Interviewer: Which surface does this nanobody cover on its target, an ArnR1-like winged helix-turn-helix protein from Sulfolobaceae?

Target: MRLPTLSVESSMTEIVSAKYKFLILLYQLGGEASWSEIFYKWRTSEISRYADELIAKGLVTDKWEKTKRIFQLTEKGNALVLKILEIENMVAQ

Starting nanobody: EVQLQESGGGLVQAGGSLRLSCAASGSILSKNNVGWYRQAPGKQREVVAVINRSGNTGYVDSVKGRFTISRDNAKNTVYLQMNSLKPEDTAVYYCNVRYVNSFGRQEWGKGTLVTVSS

Predicted starting complex, target first:
Amino acid sequence: MRLPTLSVESSMTEIVSAKYKFLILLYQLGGEASWSEIFYKWRTSEISRYADELIAKGLVTDKWEKTKRIFQLTEKGNALVLKILEIENMVAQ
Amino acid sequence: EVQLQESGGGLVQAGGSLRLSCAASGSILSKNNVGWYRQAPGKQREVVAVINRSGNTGYVDSVKGRFTISRDNAKNTVYLQMNSLKPEDTAVYYCNVRYVNSFGRQEWGKGTLVTVSS
Repeated sequence: MRLPTLSVESSMTEIVSAKYKFLILLYQLGGEASWSEIFYKWRTSEISRYADELIAKGLVTDKWEKTKRIFQLTEKGNALVLKILEIENMVAQ
Repeated sequence: EVQLQESGGGLVQAGGSLRLSCAASGSILSKNNVGWYRQAPGKQREVVAVINRSGNTGYVDSVKGRFTISRDNAKNTVYLQMNSLKPEDTAVYYCNVRYVNSFGRQEWGKGTLVTVSS
């Protein structure tokens, strides 16, 4: 199981939502987290692929500390998280 | 438990500036994600600006370039500097904490009123 999210899922919905789950998870971990910290919360083999896609879009950056790959939200990534927070606020009211 | 205390609201003329403060005890604001939200009369509450634990910031388009969120970790205080205020910025402004690694737990302040007259 990749995402404990939707009661009605398709392969296209799952693919699209997975990238947003990476961004949300990174934000929930404080805006910066290692590969291992993400894997602990989200047991998927696709972490590096999603990260590479988001880095290519300028939403995430990475750095290496020895053998640790560490991800950080960019300003653009944080702006996208803002839109997700707006949606969440609408639902909570 | 923890209380978030906003201050710095008031009445200001269009084009003016205000600085809002959000204070908390301990280190809650330095260890977590913090945001400013606002709610205008008769409207839904909306996010204005965020600063995550790592220090990265984000702004909604309507305030980008005019508002600045910042954090003083030593004082466990988060600020919203609001410049070039417009009547449409009139709202109650709320401080919000989203706890890192805590199942999405949030805390809200009581709010501080900002009124911008034309």

Designer: It covers Tyr27 through Gly31, where a helix ends in a loop, and a helical face bearing Asn78, Leu82 and Leu85. Numbering is sequential along each chain, with no antibody scheme. All structures and outcomes here are computer predictions, not measurements.

Interviewer: What does the binder substitution Asn52Tyr do?

Designer: Asn52, in CDR2, rests against target Tyr27, Gly30 and Gly31. The variant ranks lower. Tyrosine also reaches target Leu73 and Asn78, but binder Asn56 loses its backbone hydrogen bond to Asn78, suggesting crowding.

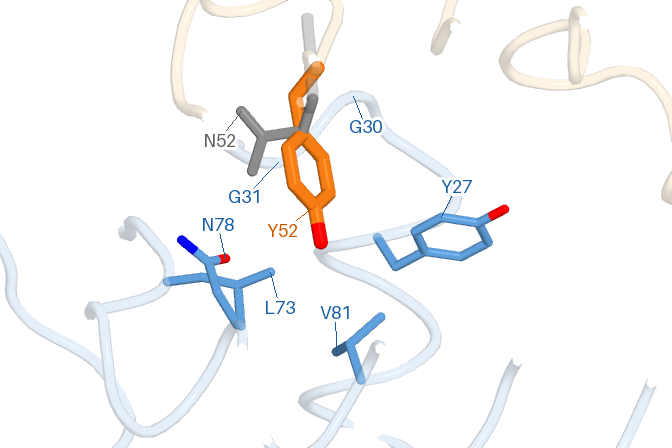
Asn52Tyr near target Tyr27, Leu73 and Asn78, with the old side chain gray, the new orange and the target blue. Dashes in these pictures mark polar contacts in a single prediction; the discussion ignores those that don't recur across predictions.

Interviewer: And Thr57Tyr + Arg98His?

Designer: Thr57's backbone bonds to target Asn78; Arg98, in CDR3, contacts Tyr27 and Leu85 and salt-bridges Glu88. Predicted binding is about the same, so the parent sequence stays. Tyrosine meets target Glu75, while histidine keeps only Tyr27. Gains and losses may cancel.

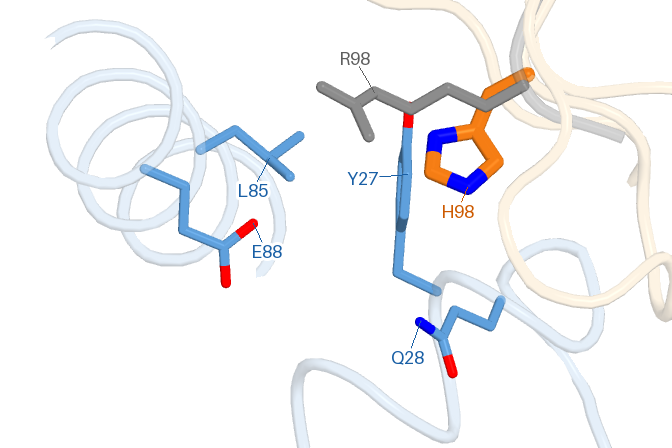
Arg98His with target Tyr27, Leu85 and Glu88.

Interviewer: What about Ser54Thr + Thr57Asn + Val100Thr?

Designer: Ser54 and Thr57 make backbone hydrogen bonds to target Gly30 and Asn78, respectively; Val100 touches Leu29 and Gly30. This ranks lower. Positions 57 and 100 keep their contacts, but Thr54 trades the Gly30 bond for contact with Glu32, and CDR3 loosens elsewhere, either of which could matter.

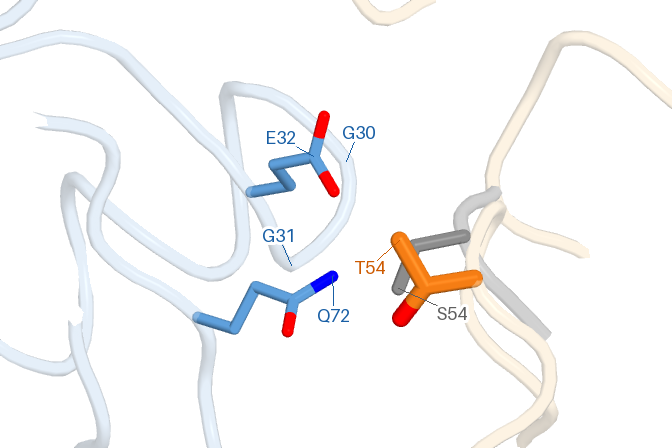
Ser54Thr beside target Gly30 and Glu32.

Interviewer: Next, Arg53Tyr + Ser54Ile + Tyr59Leu?

Designer: Arg53 and Ser54 bond to the target backbone at Leu29 and Gly30, while Tyr59 grazes Leu82. Predicted binding is weaker. Tyr53 touches target Gly30, and Ile54 meets Gly31, Glu32 and Gln72, but that packing apparently cannot replace the lost hydrogen bonds.

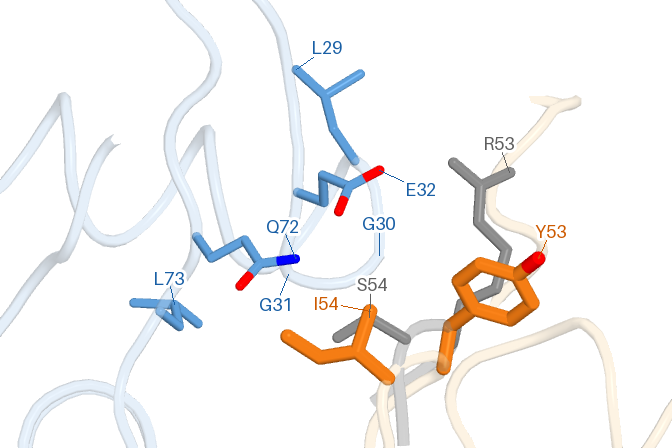
Arg53Tyr + Ser54Ile near target Leu29, Gly30 and Glu32.

Interviewer: How does Val50Ala + Tyr59Pro fare?

Designer: Val50 sits against target Leu82, which Tyr59 brushes. The pair ranks lower. Alanine still reaches Leu82, but binder positions 56 and 57 lose their backbone bonds to Asn78, perhaps because CDR2 settles differently.

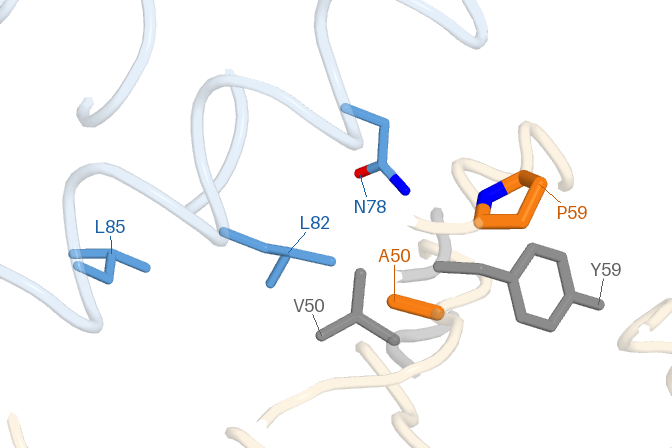
Val50Ala + Tyr59Pro near target Asn78 and Leu82.

Interviewer: And Ser54Pro + Arg98Lys?

Designer: Ser54 holds the target's Gly30 backbone; Arg98 engages Tyr27, Leu85 and Glu88. Predicted binding is far weaker. Proline, lacking a backbone NH, loses the Gly30 bond, and lysine loses the salt bridge and most packing. Either could be responsible.

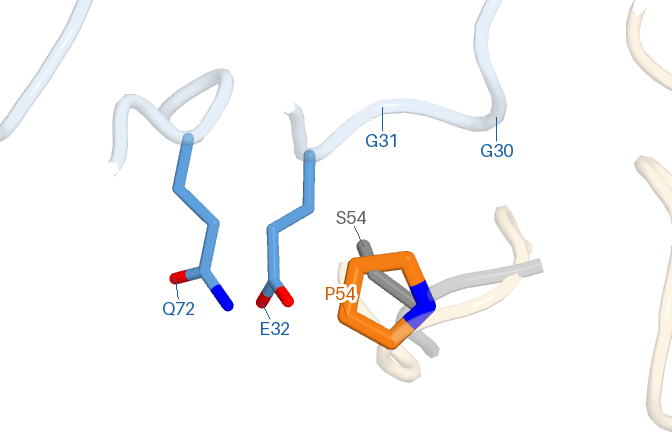
Ser54Pro beside target Gly30, Glu32 and Gln72.

Interviewer: What happens with Asn33Asp + Ser54Phe + Val100Ala?

Designer: Asn33, in CDR1, bonds to the backbone of target Tyr27; Ser54 and Val100 both contact Gly30. The variant ranks far lower. No reliable binding geometry emerges, so the cause is unclear.

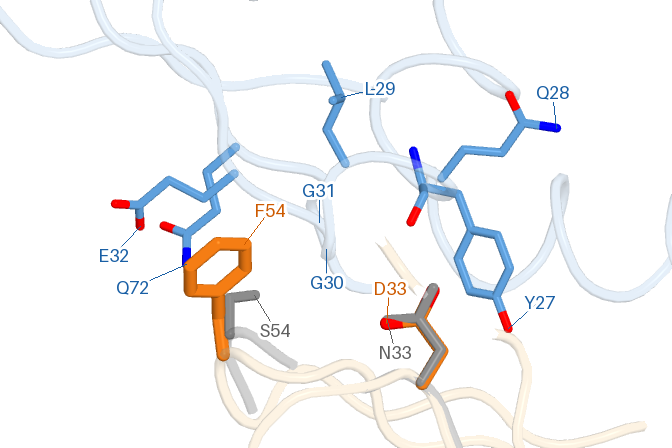
Asn33Asp + Ser54Phe overlaid on the parent pose, near target Tyr27 and Gly30.

Interviewer: Then Asn33Phe + Val50Phe + Asn101Trp?

Designer: Asn33 touches target Tyr27, Val50 touches Leu82, and Asn101 bonds to Gln28 and Lys41. Predicted binding is stronger, making this the parent sequence. The pose shifts: Phe33 covers target Tyr27, Gly30 and Gly31; Phe50 spans Tyr27, Asn78 and Leu82; Trp101 bonds to Glu32 and contacts Lys68 and Ile70. The rings plausibly bury more surface, though this step cannot separate their contributions.

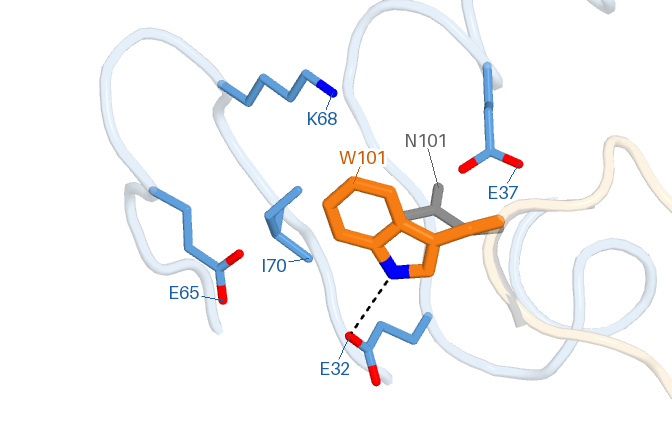
Asn101Trp near target Glu32, Lys68 and Ile70, with the old binder overlaid on the new pose.

Interviewer: What of Ser54Lys?

Designer: Ser54 now hydrogen-bonds to target Gln72. With lysine, the design ranks far lower. Its placement is uncertain; a long, positive side chain may fit poorly near target Lys63.

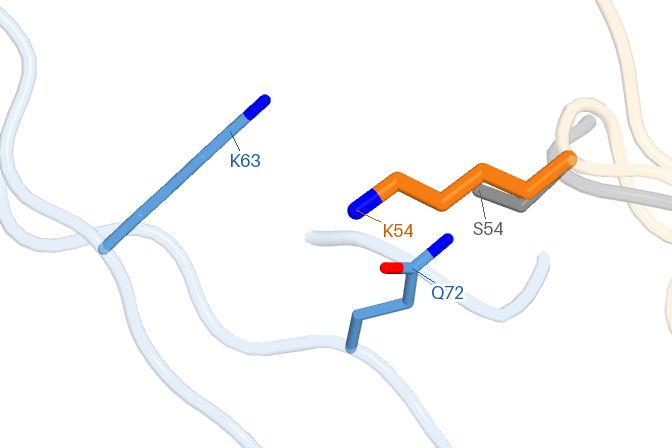
Ser54Lys overlaid on the parent pose, near target Lys63 and Gln72.

Interviewer: And Phe50Arg + Arg53Lys + Phe103Glu?

Designer: Phe50 covers target Tyr27, Asn78 and Leu82, Arg53 salt-bridges Glu32, and Phe103 lies against Glu37 and Tyr40. Predicted binding is much weaker, with no dependable pose. Replacing two packed rings with charges is a plausible cause.

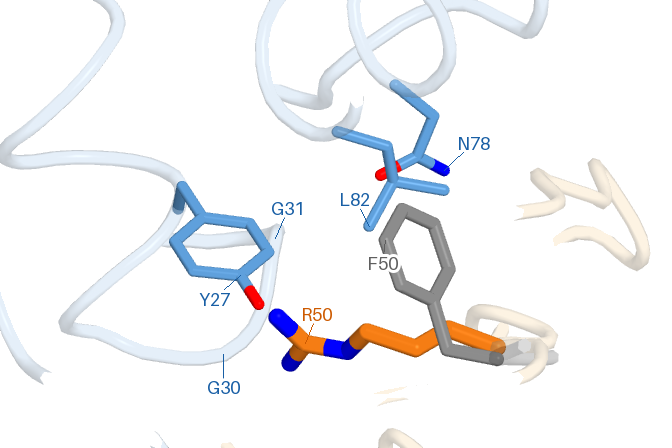
Phe50Arg with target Tyr27, Asn78 and Leu82.

Interviewer: How about Phe50Asp + Asn56Asp + Gly58Tyr?

Designer: Beyond Phe50's packing, Asn56 skims target Leu73, Glu75 and Asn78, and Gly58 skims Leu82. This ranks far lower, and the binder cannot be placed confidently. Burying a charge, repelling Glu75 or crowding the helix could each contribute.

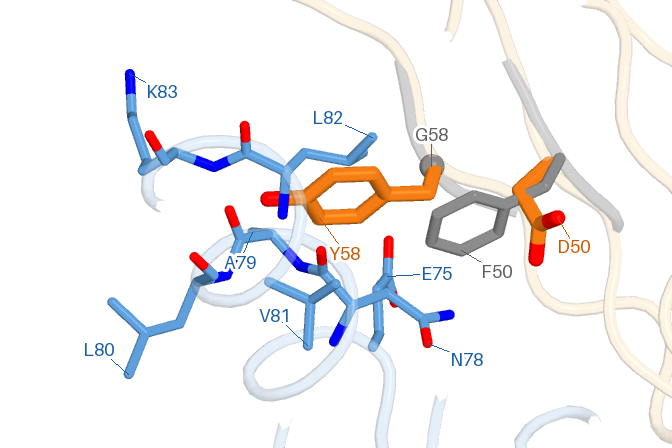
Phe50Asp + Gly58Tyr overlaid on the parent pose, near target Asn78 and Leu82.

Interviewer: What about Tyr59Phe + Tyr99Leu?

Designer: These tyrosines only brush target Leu82 and Leu29, respectively. Predicted binding is far weaker. Phe59 still brushes Leu82 and Leu99 has no stable contact, which explains little. Binder residues 101 to 103 lose contacts, so Tyr99 may support CDR3's shape.

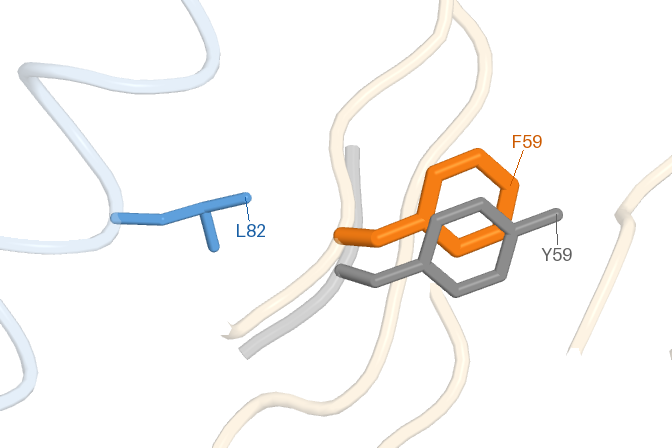
Tyr59Phe beside target Leu82.

Interviewer: And Arg98Lys alone?

Designer: Arg98 now contacts target Tyr27, Gln28 and Gly30, hydrogen-bonding to Tyr27. The variant ranks higher and becomes the parent sequence. Lysine keeps the packing without the bond, and binder Val100 gains target Glu32. Its slimmer tip may suit this pose, where, unlike earlier, there is no Glu88 salt bridge to lose.

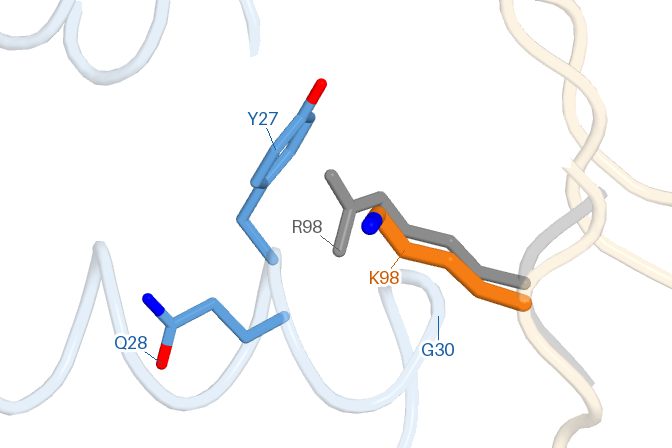
Arg98Lys with target Tyr27, Gln28 and Gly30.

Interviewer: What does Phe50Val do?

Designer: Phe50 spans target Tyr27, Asn78 and Leu82. Restoring valine makes predicted binding weaker. It keeps Asn78 and Leu82 but misses Tyr27, suggesting that the ring's reach matters.

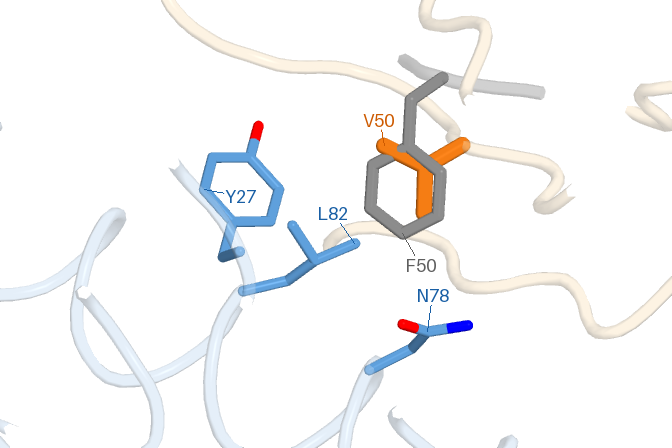
Phe50Val with target Tyr27, Asn78 and Leu82.

Interviewer: And Gly58Ile + Phe103Val?

Designer: Gly58 grazes target Leu82; Phe103 contacts Glu37 and Tyr40, its backbone bonding to Glu37 and Lys41. The pair ranks far lower, without a trustworthy pose. Added bulk at 58 or lost aromatic packing could explain it.

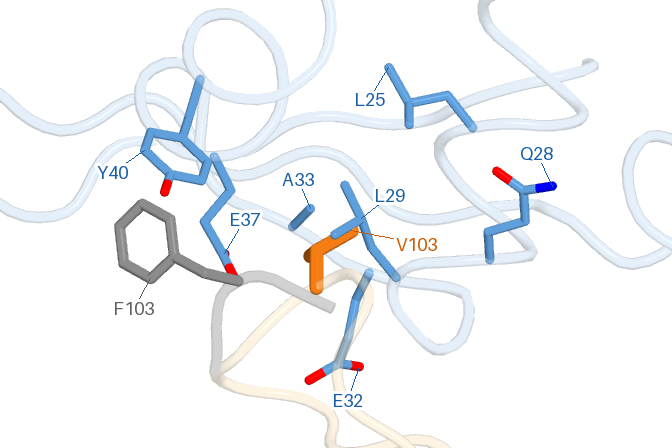
Phe103Val overlaid on the parent pose, near target Glu37 and Tyr40.

Interviewer: How does Asn56Ser + Trp101Arg fare?

Designer: Asn56 lightly touches target Glu75, and Trp101 rests on Glu32. Predicted binding is stronger, and both substitutions enter the parent sequence. Ser56 meets target Glu75 and bonds to Asn78. Arg101 contacts Ala33 and Ile70 and salt-bridges Glu37 and Glu65, despite nearby Lys68. Charge pairing and the new hydrogen bond may both help.

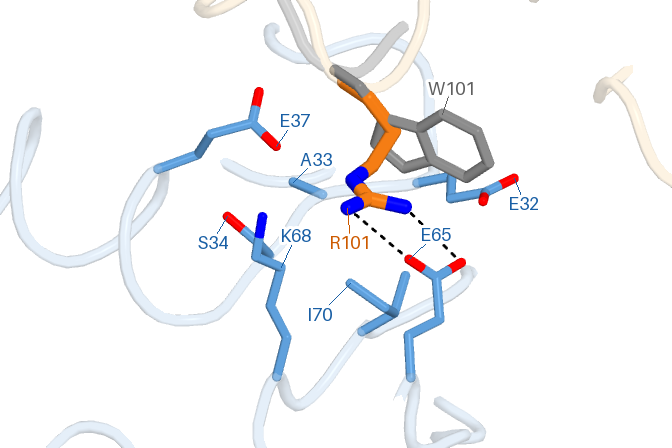
Trp101Arg among target Glu37, Glu65, Lys68 and Ile70.

Interviewer: And Thr57Phe?

Designer: Thr57 bonds to target Asn78 through its backbone. The ranking is essentially unchanged, so threonine stays. Phenylalanine keeps that bond, which probably depends little on the side chain.

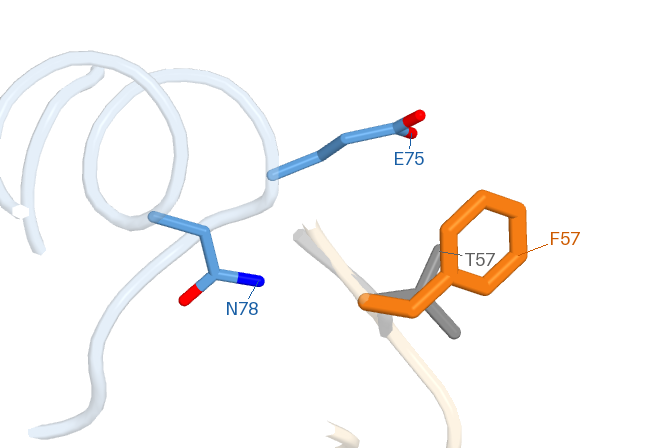
Thr57Phe near target Glu75 and Asn78.

Interviewer: Which design is best overall?

Designer: The one carrying Asn33Phe + Val50Phe + Asn56Ser + Arg98Lys + Asn101Arg. It ranks far higher than the start, with a confidently predicted interface.

Final nanobody: EVQLQESGGGLVQAGGSLRLSCAASGSILSKNFVGWYRQAPGKQREVVAFINRSGSTGYVDSVKGRFTISRDNAKNTVYLQMNSLKPEDTAVYYCNVKYVRSFGRQEWGKGTLVTVSS

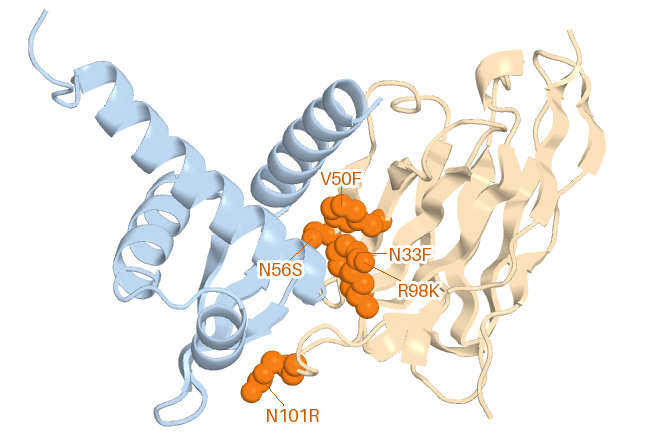
The final complex, target pale blue and binder pale orange, with side chains that differ from the start as orange spheres.

Interviewer: So what does this target want from a binder?

Designer: The predictions favor aromatic cover around target Tyr27: binder Phe33 over the glycine loop, and Phe50 reaching across to Leu82, with Lys98 alongside. They favor positive side chains at 53 and 101, facing target Glu32, Glu37 and Glu65, and Phe103 against Tyr40. Small, polar Asn52 and Ser56 hydrogen-bond to target Asn78, while position 57 uses its backbone and tolerates a ring. Only positions 50, 52, 54, 57 and 98 have single-substitution evidence.

The predictions argue against tyrosine at 52, a smaller or charged residue at 50, and replacing Ser54. More tentatively, since these changes come in combinations, avoid enlarging Gly58 or replacing Tyr59, Tyr99 or Phe103.